Client: Which surface of the target does this 94-residue minibinder cover? The target is a bacterial PilT protein domain protein.

Target sequence: MSEERLRFVVDASVGIKLFVDEPLSDRAHALFARLTEDPPAEFYVPDLFYIECANILLKYMRRFGRSLKDSQADLVDLNTLALKPVSTADLMQAALLLASEKNLTAYDACYAVLAQQLNIPLITADEPMAKAVDWAVWLGDFDWFLL

Starting binder: MKVDIYRAILRLRLALLQANRARPEPLSADELAAAQLAAIRAFLRAEGYDVELIDEEEAEEAEEEDEDVVVVLQRIGGRRYFFRFRRRGRRRRR

Backbone model:
């Protein structure tokens, strides 16, 4: 009766909550803490995830005065999480098709198709995304510490 | 402030996991969990917090009573641990 390893796709709406105090940040930390267990959870991201996180931090810098130094430190920490990046070049054809079918951006569709191809859930903090994609799970729906 | 604590704990636990996986004879899952728990307590104390492990009932009570009290939940080795703490004051007076 060995437990199966947790495997998820996570998006930037979830990832950013590790560094900024927003609604559901406690749920994001609970989720990411599963990376520190034995066996560790495996989190997959399209490689655009990193630049999306950087862009969100840039918005925090411009709108709320977050310092460049703190934002750069956030990106360093992000790189230590041992996430499993997948090239968007490998996702782009399926992403375009799904985006056209579900009225998503190609950016959002990359996350959904990666999760679909791996047959694992997408965890998102974007409720519209969770509603649009059957295999997407809203971050707030689960107490990840109980799982 | 709470985010800063969670991210520091995440870094600490991840570093311990990675170091353990690199060992010629890795610790068991239970031993790793014990090491992570001990390291979290040591880290919080070194940062000047007066830290206590509490149960879930006490954690719910703490959330209702005092804005200066912080409760951080961690799942370690399949078990839940509630760390209650508050700043004990300045680390040094001059």

Consultant: It covers a mostly helical face and the C-terminal tail. The binder's first helix lies across a hydrophobic patch that includes target Leu18, Phe19, Phe32 and Leu81, bordered by Thr36 and the acidic Asp74 and Asp77. Two binder strands meet the tail around target Phe145. Every structure and binding change here is computed, not measured.

Client: Suppose R75N is introduced into the binder. What happens to its binding?

Consultant: It probably weakens. Binder Arg75, on the second strand, forms a salt bridge with target Glu37, rests against Arg34 and Phe145, and hydrogen bonds to the Phe145 backbone. The shorter, neutral asparagine cannot keep a salt bridge, but the variant has no reliable placement, so the cause is uncertain.

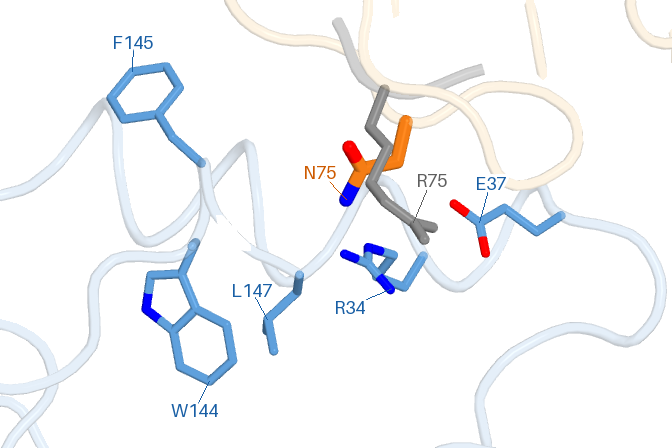
R75N near target Arg34, Glu37 and Phe145, with the old side chain gray, the new one orange and target residues blue. Throughout, dashed lines are the polar contacts of just the one model drawn; some don't hold up in repeat predictions, and the text doesn't count them.

Client: Identify the impact of L10H on binding strength.

Consultant: Predicted strength decreases. Binder Leu10, on the first helix, nestles among target Leu18, Phe32 and Leu81. Histidine's contacts are unresolved, but a polar ring plausibly suits this greasy patch poorly.

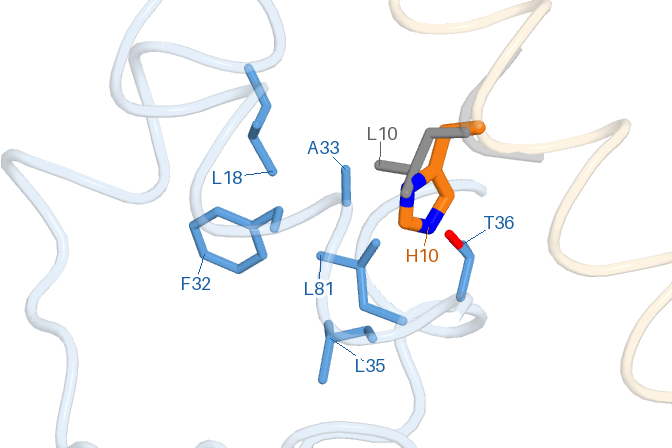
L10H with target Leu18, Phe32 and Leu81.

Client: Tell me whether R13Y affects binding.

Consultant: It seems to: modelled binding weakens sharply. Binder Arg13, on the first helix, lies against target Thr36 and hydrogen bonds to it. A rigid tyrosine may be unable to copy that flexible reach, though no dependable structure emerges to confirm this.

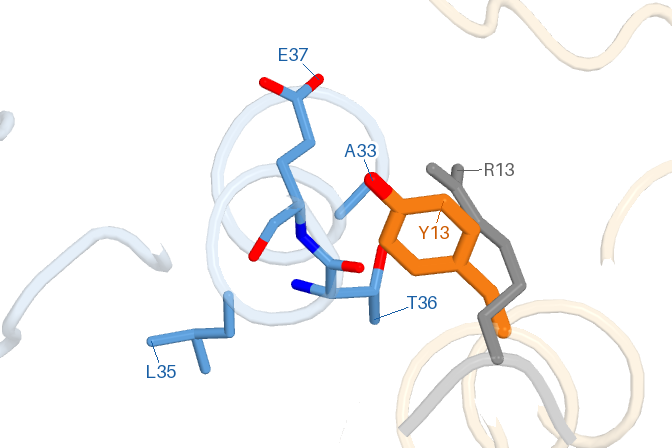
R13Y laid onto the earlier design's pose, near target Thr36 and Glu37.

Client: Describe the binding consequence of Q74F.

Consultant: Negligible, as predicted. Binder Gln74, on the second strand, only grazes target Ala33 and Phe145, and phenylalanine finds no lasting contact. The starting binder remains the best design so far.

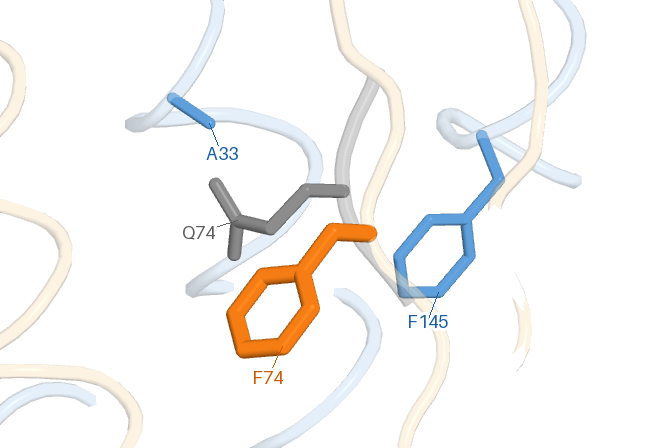
Q74F with target Ala33 and Phe145.

Client: What happens if the binder takes L14V?

Consultant: Binding is expected to weaken. Binder Leu14, on the first helix, touches both target Thr36 and Leu81. The variant cannot be placed with confidence, but valine is shorter and less comfortable in a helix, so it may fail to span them.

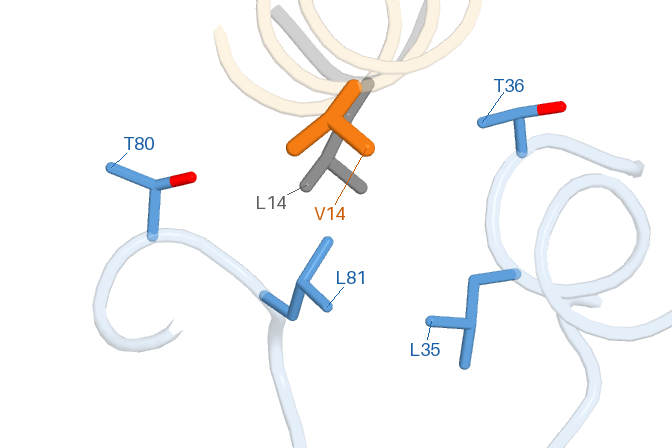
L14V with target Thr36 and Leu81.

Client: What is the impact of V3T?

Consultant: Computed binding strength is about the same. Binder Val3, at the start of the first helix, contacts target Phe19, Val20 and Asp21. The similarly shaped threonine keeps Phe19 and hydrogen bonds to Asp21, while binder Leu17 picks up target Glu37. It looks like an even trade, and the mutation is not kept.

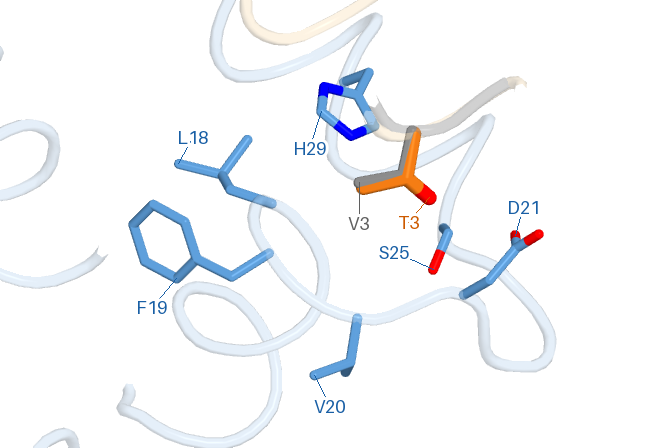
V3T with target Phe19, Val20 and Asp21.

Client: Do L14Q and R80K together affect binding?

Consultant: They seem to: predicted binding falls steeply, with no trustworthy pose. Glutamine puts a polar group where binder Leu14 meets target Leu81. Lysine removes the flat guanidinium of binder Arg80, a third-strand residue lying against target Phe145 and Leu146. Either could be responsible.

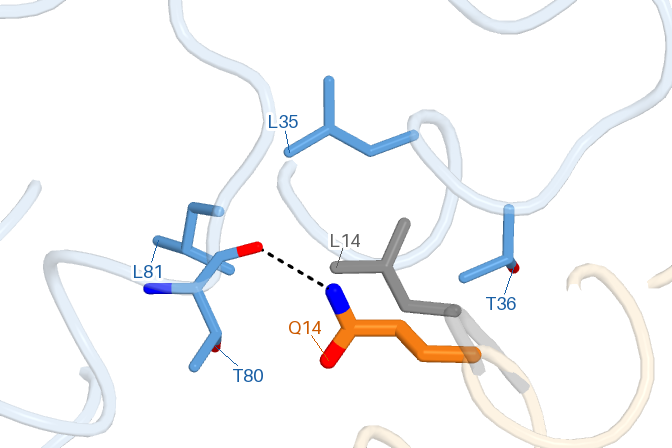
L14Q with target Thr36 and Leu81.

Client: Sum up Y6R with Q36H.

Consultant: Decline, by prediction. Binder Tyr6, on the first helix, leans on target His29, and binder Gln36, on the second, hydrogen bonds to the backbone of target Thr36. Both contacts may suffer, but the new arrangement is unclear and the two effects cannot be separated.

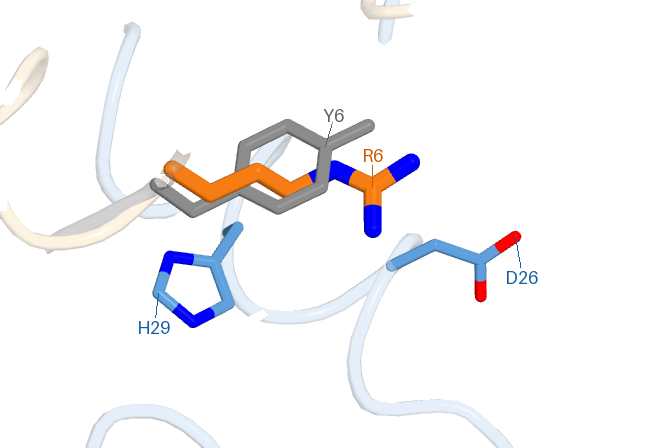
Y6R with target Asp26 and His29.

Client: Suppose L14R and Q74M go in together. What happens?

Consultant: Binding is expected to weaken greatly, and no convincing complex forms. A charge replacing binder Leu14 beside target Leu81 is the likelier culprit, since binder Gln74 hardly reaches the target, but neither mutation appears alone.

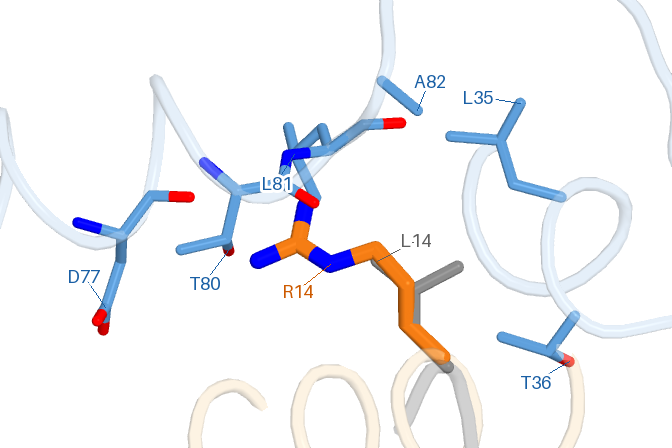
L14R laid onto the earlier design's pose, near target Thr36, Asp77 and Leu81.

Client: Identify the impact of A29S with Y81F.

Consultant: Predicted binding strength increases, making this the best design so far, and both mutations carry forward. Binder position 29, on the second helix, just brushes target Asp38 before and after. Binder position 81, on the third strand, has no stable target contact either way. Elsewhere, binder Arg13 gains target Ala33 but loses its hydrogen bond to Thr36, and binder Leu10 loses target Phe32 and Leu81. These contacts don't explain the gain.

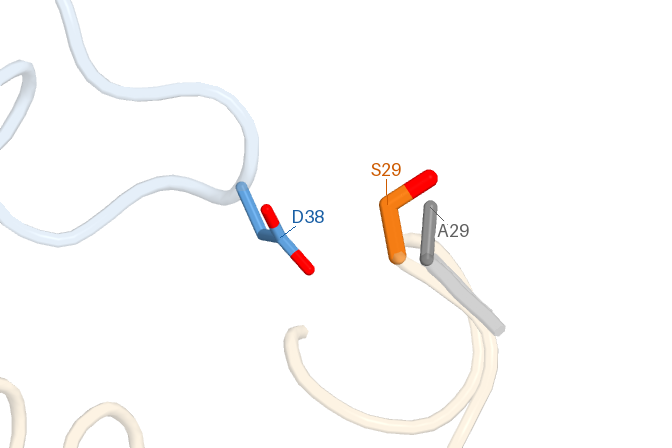
A29S with target Asp38.

Client: Tell me whether adding L73R affects binding.

Consultant: It seems to: modelled binding improves. Binder Leu73, on the second strand, sits against target Trp144 in the best design so far. Arginine instead lies along target Phe145 and forms salt bridges with Asp26 and Asp143, which apparently outweigh its closeness to target Arg27. Binder Leu10 also regains target Leu81, and binder Arg13 its hydrogen bond. The mutation is kept.

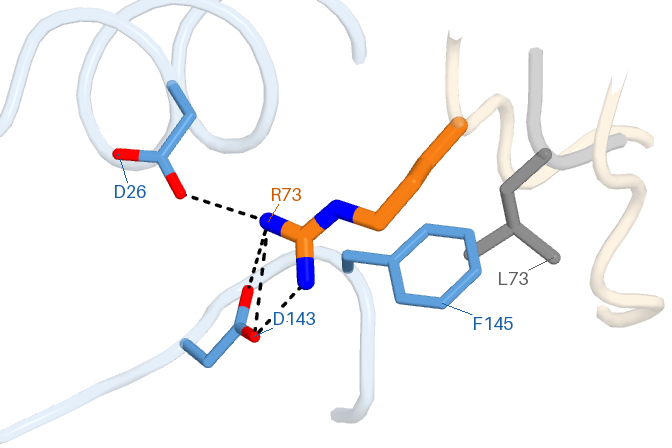
L73R with the old binder laid onto the new pose, near target Asp26, Asp143 and Phe145.

Client: Give me a verdict on K2R with R21Q.

Consultant: Improvement, as computed, and both mutations join the best design so far. Binder position 2, in the opening loop, holds no target contact with either side chain, and position 21, on the first helix, only skims target Pro40. However, binder Met1 now touches target Ser25 and Asp26, and its backbone hydrogen bonds to Asp21. The benefit may be indirect, and neither mutation can claim it alone.

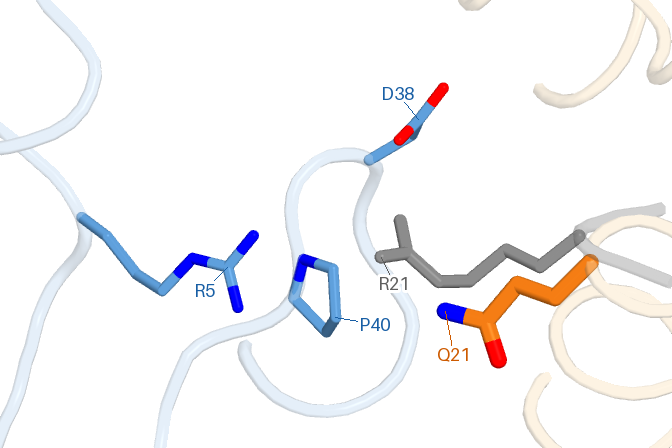
R21Q with target Arg5, Asp38 and Pro40.

Client: Suppose L14I and R80Q are introduced. What follows?

Consultant: Binding is predicted to weaken greatly. Binder Ile14 keeps target Leu81 but loses Thr36, while binder Gln80 leaves target Phe145 and scarcely reaches Leu146. Target Glu37 also loses a salt bridge from binder Arg13 and a hydrogen bond from the binder's Gly77 backbone. Packing thins in two places, so the blame may be shared.

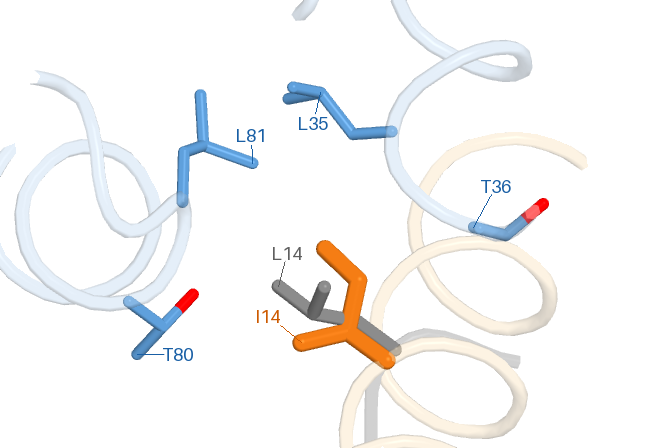
L14I with target Thr36 and Leu81.

Client: What is the impact of L10F with R75N?

Consultant: Computed binding strength decreases. Binder Phe10 gives up target Leu18 while adding Ala33, Leu35 and Thr36. Binder Arg75, which by now contacts target Arg34 and hydrogen bonds to the Leu147 backbone, becomes an asparagine that merely grazes Glu37 and Phe145. Binder Met1 loses its new contacts, and gains at target Asp38 apparently fail to compensate.

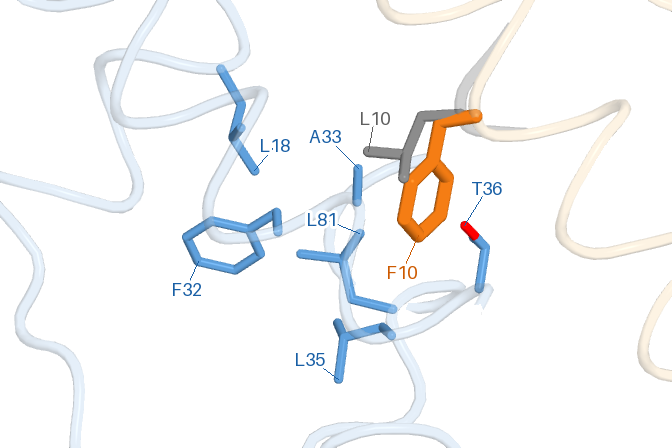
L10F with target Leu18, Phe32, Ala33 and Leu81.

Client: Does V3T with R75N affect binding?

Consultant: It appears to: predicted binding weakens. Binder Thr3 keeps target Phe19 but loses Asp21. Binder Asn75 trades target Arg34 and Leu147 for packing and a backbone hydrogen bond at Phe145. Binder Met1 again lets go of target Asp21, Ser25 and Asp26, which may contribute.

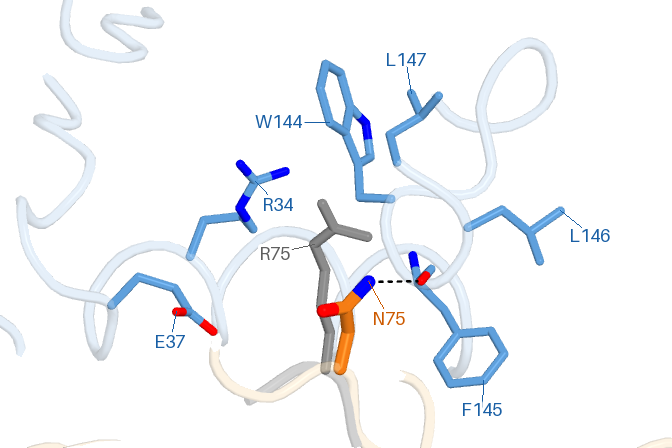
R75N with target Arg34, Phe145 and Leu147.

Client: Describe the consequence of L37I with R75N.

Consultant: Negligible, in the prediction, so neither is kept. Binder position 37, on the second helix, makes no persistent target contact before or after. Binder Asn75 loses arginine's contacts but rests on target Phe145 and hydrogen bonds to the backbones of both Trp144 and Phe145. That grip on the tail may compensate, so arginine is not always required here.

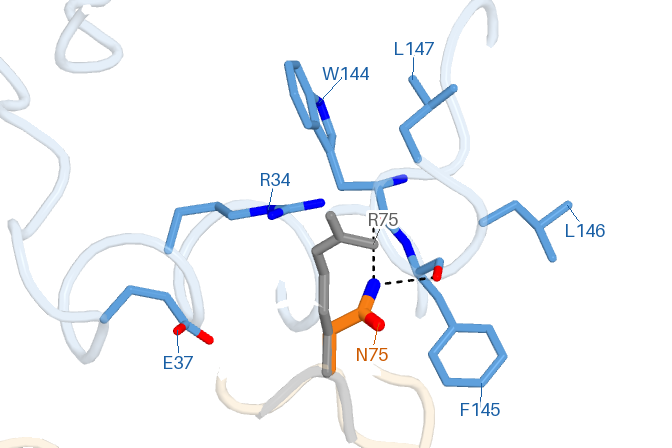
R75N with target Trp144, Phe145 and Leu147.

Client: What happens if R7Y and Q36L are introduced?

Consultant: Expected binding drops a long way, leaving no reliable pose. Binder Arg7, on the first helix, lies against target Phe19 and forms salt bridges with Asp74 and Asp77. Tyrosine cannot supply that charge, and leucine cannot make the side-chain hydrogen bond from binder Gln36 to the target's Thr36 backbone. Either loss could matter.

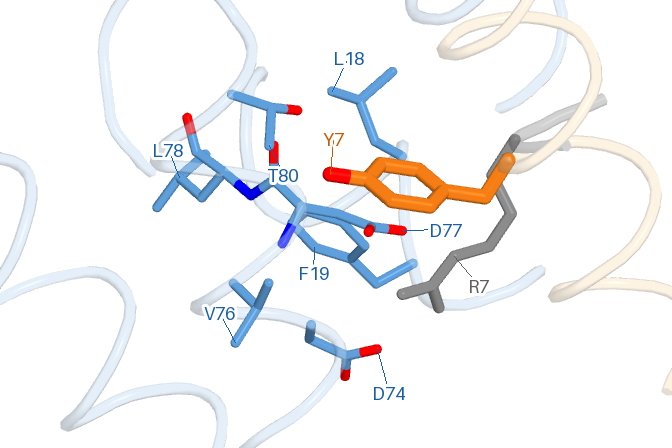
R7Y laid onto the earlier design's pose, near target Phe19, Asp74 and Asp77.

Client: Identify the impact of L10F alone.

Consultant: Predicted binding strength decreases. Binder Phe10 keeps target Phe32 and Leu81 and adds Leu35 and Thr36, but loses Leu18. Binder Met1 also loses target Asp21, Ser25 and Asp26. The ring may be too bulky to sit where leucine does, so touching more residues need not mean fitting better.

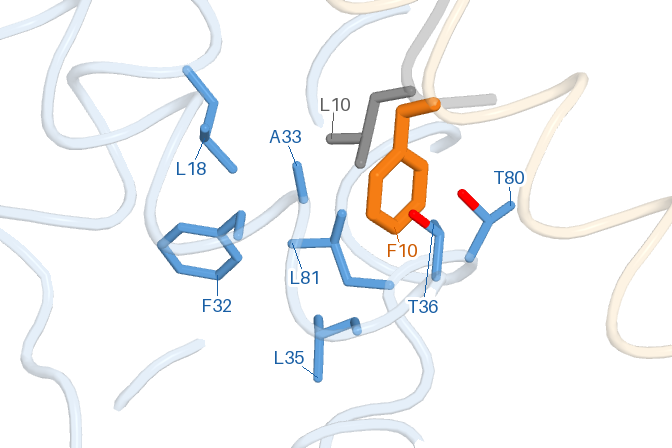
L10F with target Leu18, Phe32, Leu35 and Leu81.

Client: Which design is best overall?

Consultant: The one carrying K2R, R21Q, A29S, L73R and Y81F. It is predicted to bind far better than the start, with a confidently modelled interface.

Final binder: MRVDIYRAILRLRLALLQANQARPEPLSSDELAAAQLAAIRAFLRAEGYDVELIDEEEAEEAEEEDEDVVVVRQRIGGRRFFFRFRRRGRRRRR

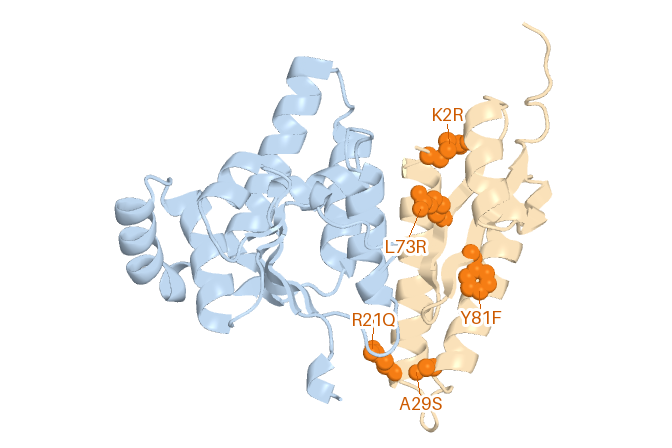
The whole final complex, with the target pale blue, the binder pale orange and side chains that differ from the start as orange spheres.

Client: What does this target want from a binder?

Consultant: The predictions favor a helix with leucines at binder positions 10 and 14, covering target Leu18, Phe32, Thr36 and Leu81. Arginines flank them: binder Arg7 and Arg11 meet the acidic patch of target Asp74 and Asp77, and binder Arg13 holds target Thr36 and Glu37. Binder Tyr6 and Gln36 supply a ring and a hydrogen bond, though their value, like that of Arg7 and Arg80, is inferred only from paired mutations.

At the target's tail, the predictions favor long, positive side chains. Binder Arg73, the only gain traced to a single mutation, pairs with target Asp143 and joins binder Arg80 against target Phe145. Arginine is also the safer choice at binder position 75, where asparagine breaks even only alongside L37I.

They disfavor polar or bulky rings at binder position 10, tyrosine at 13, and every design with a beta-branched, polar or charged replacement for Leu14. Designs that pull binder Met1 from its contacts also fare worse, so check the whole interface after each mutation.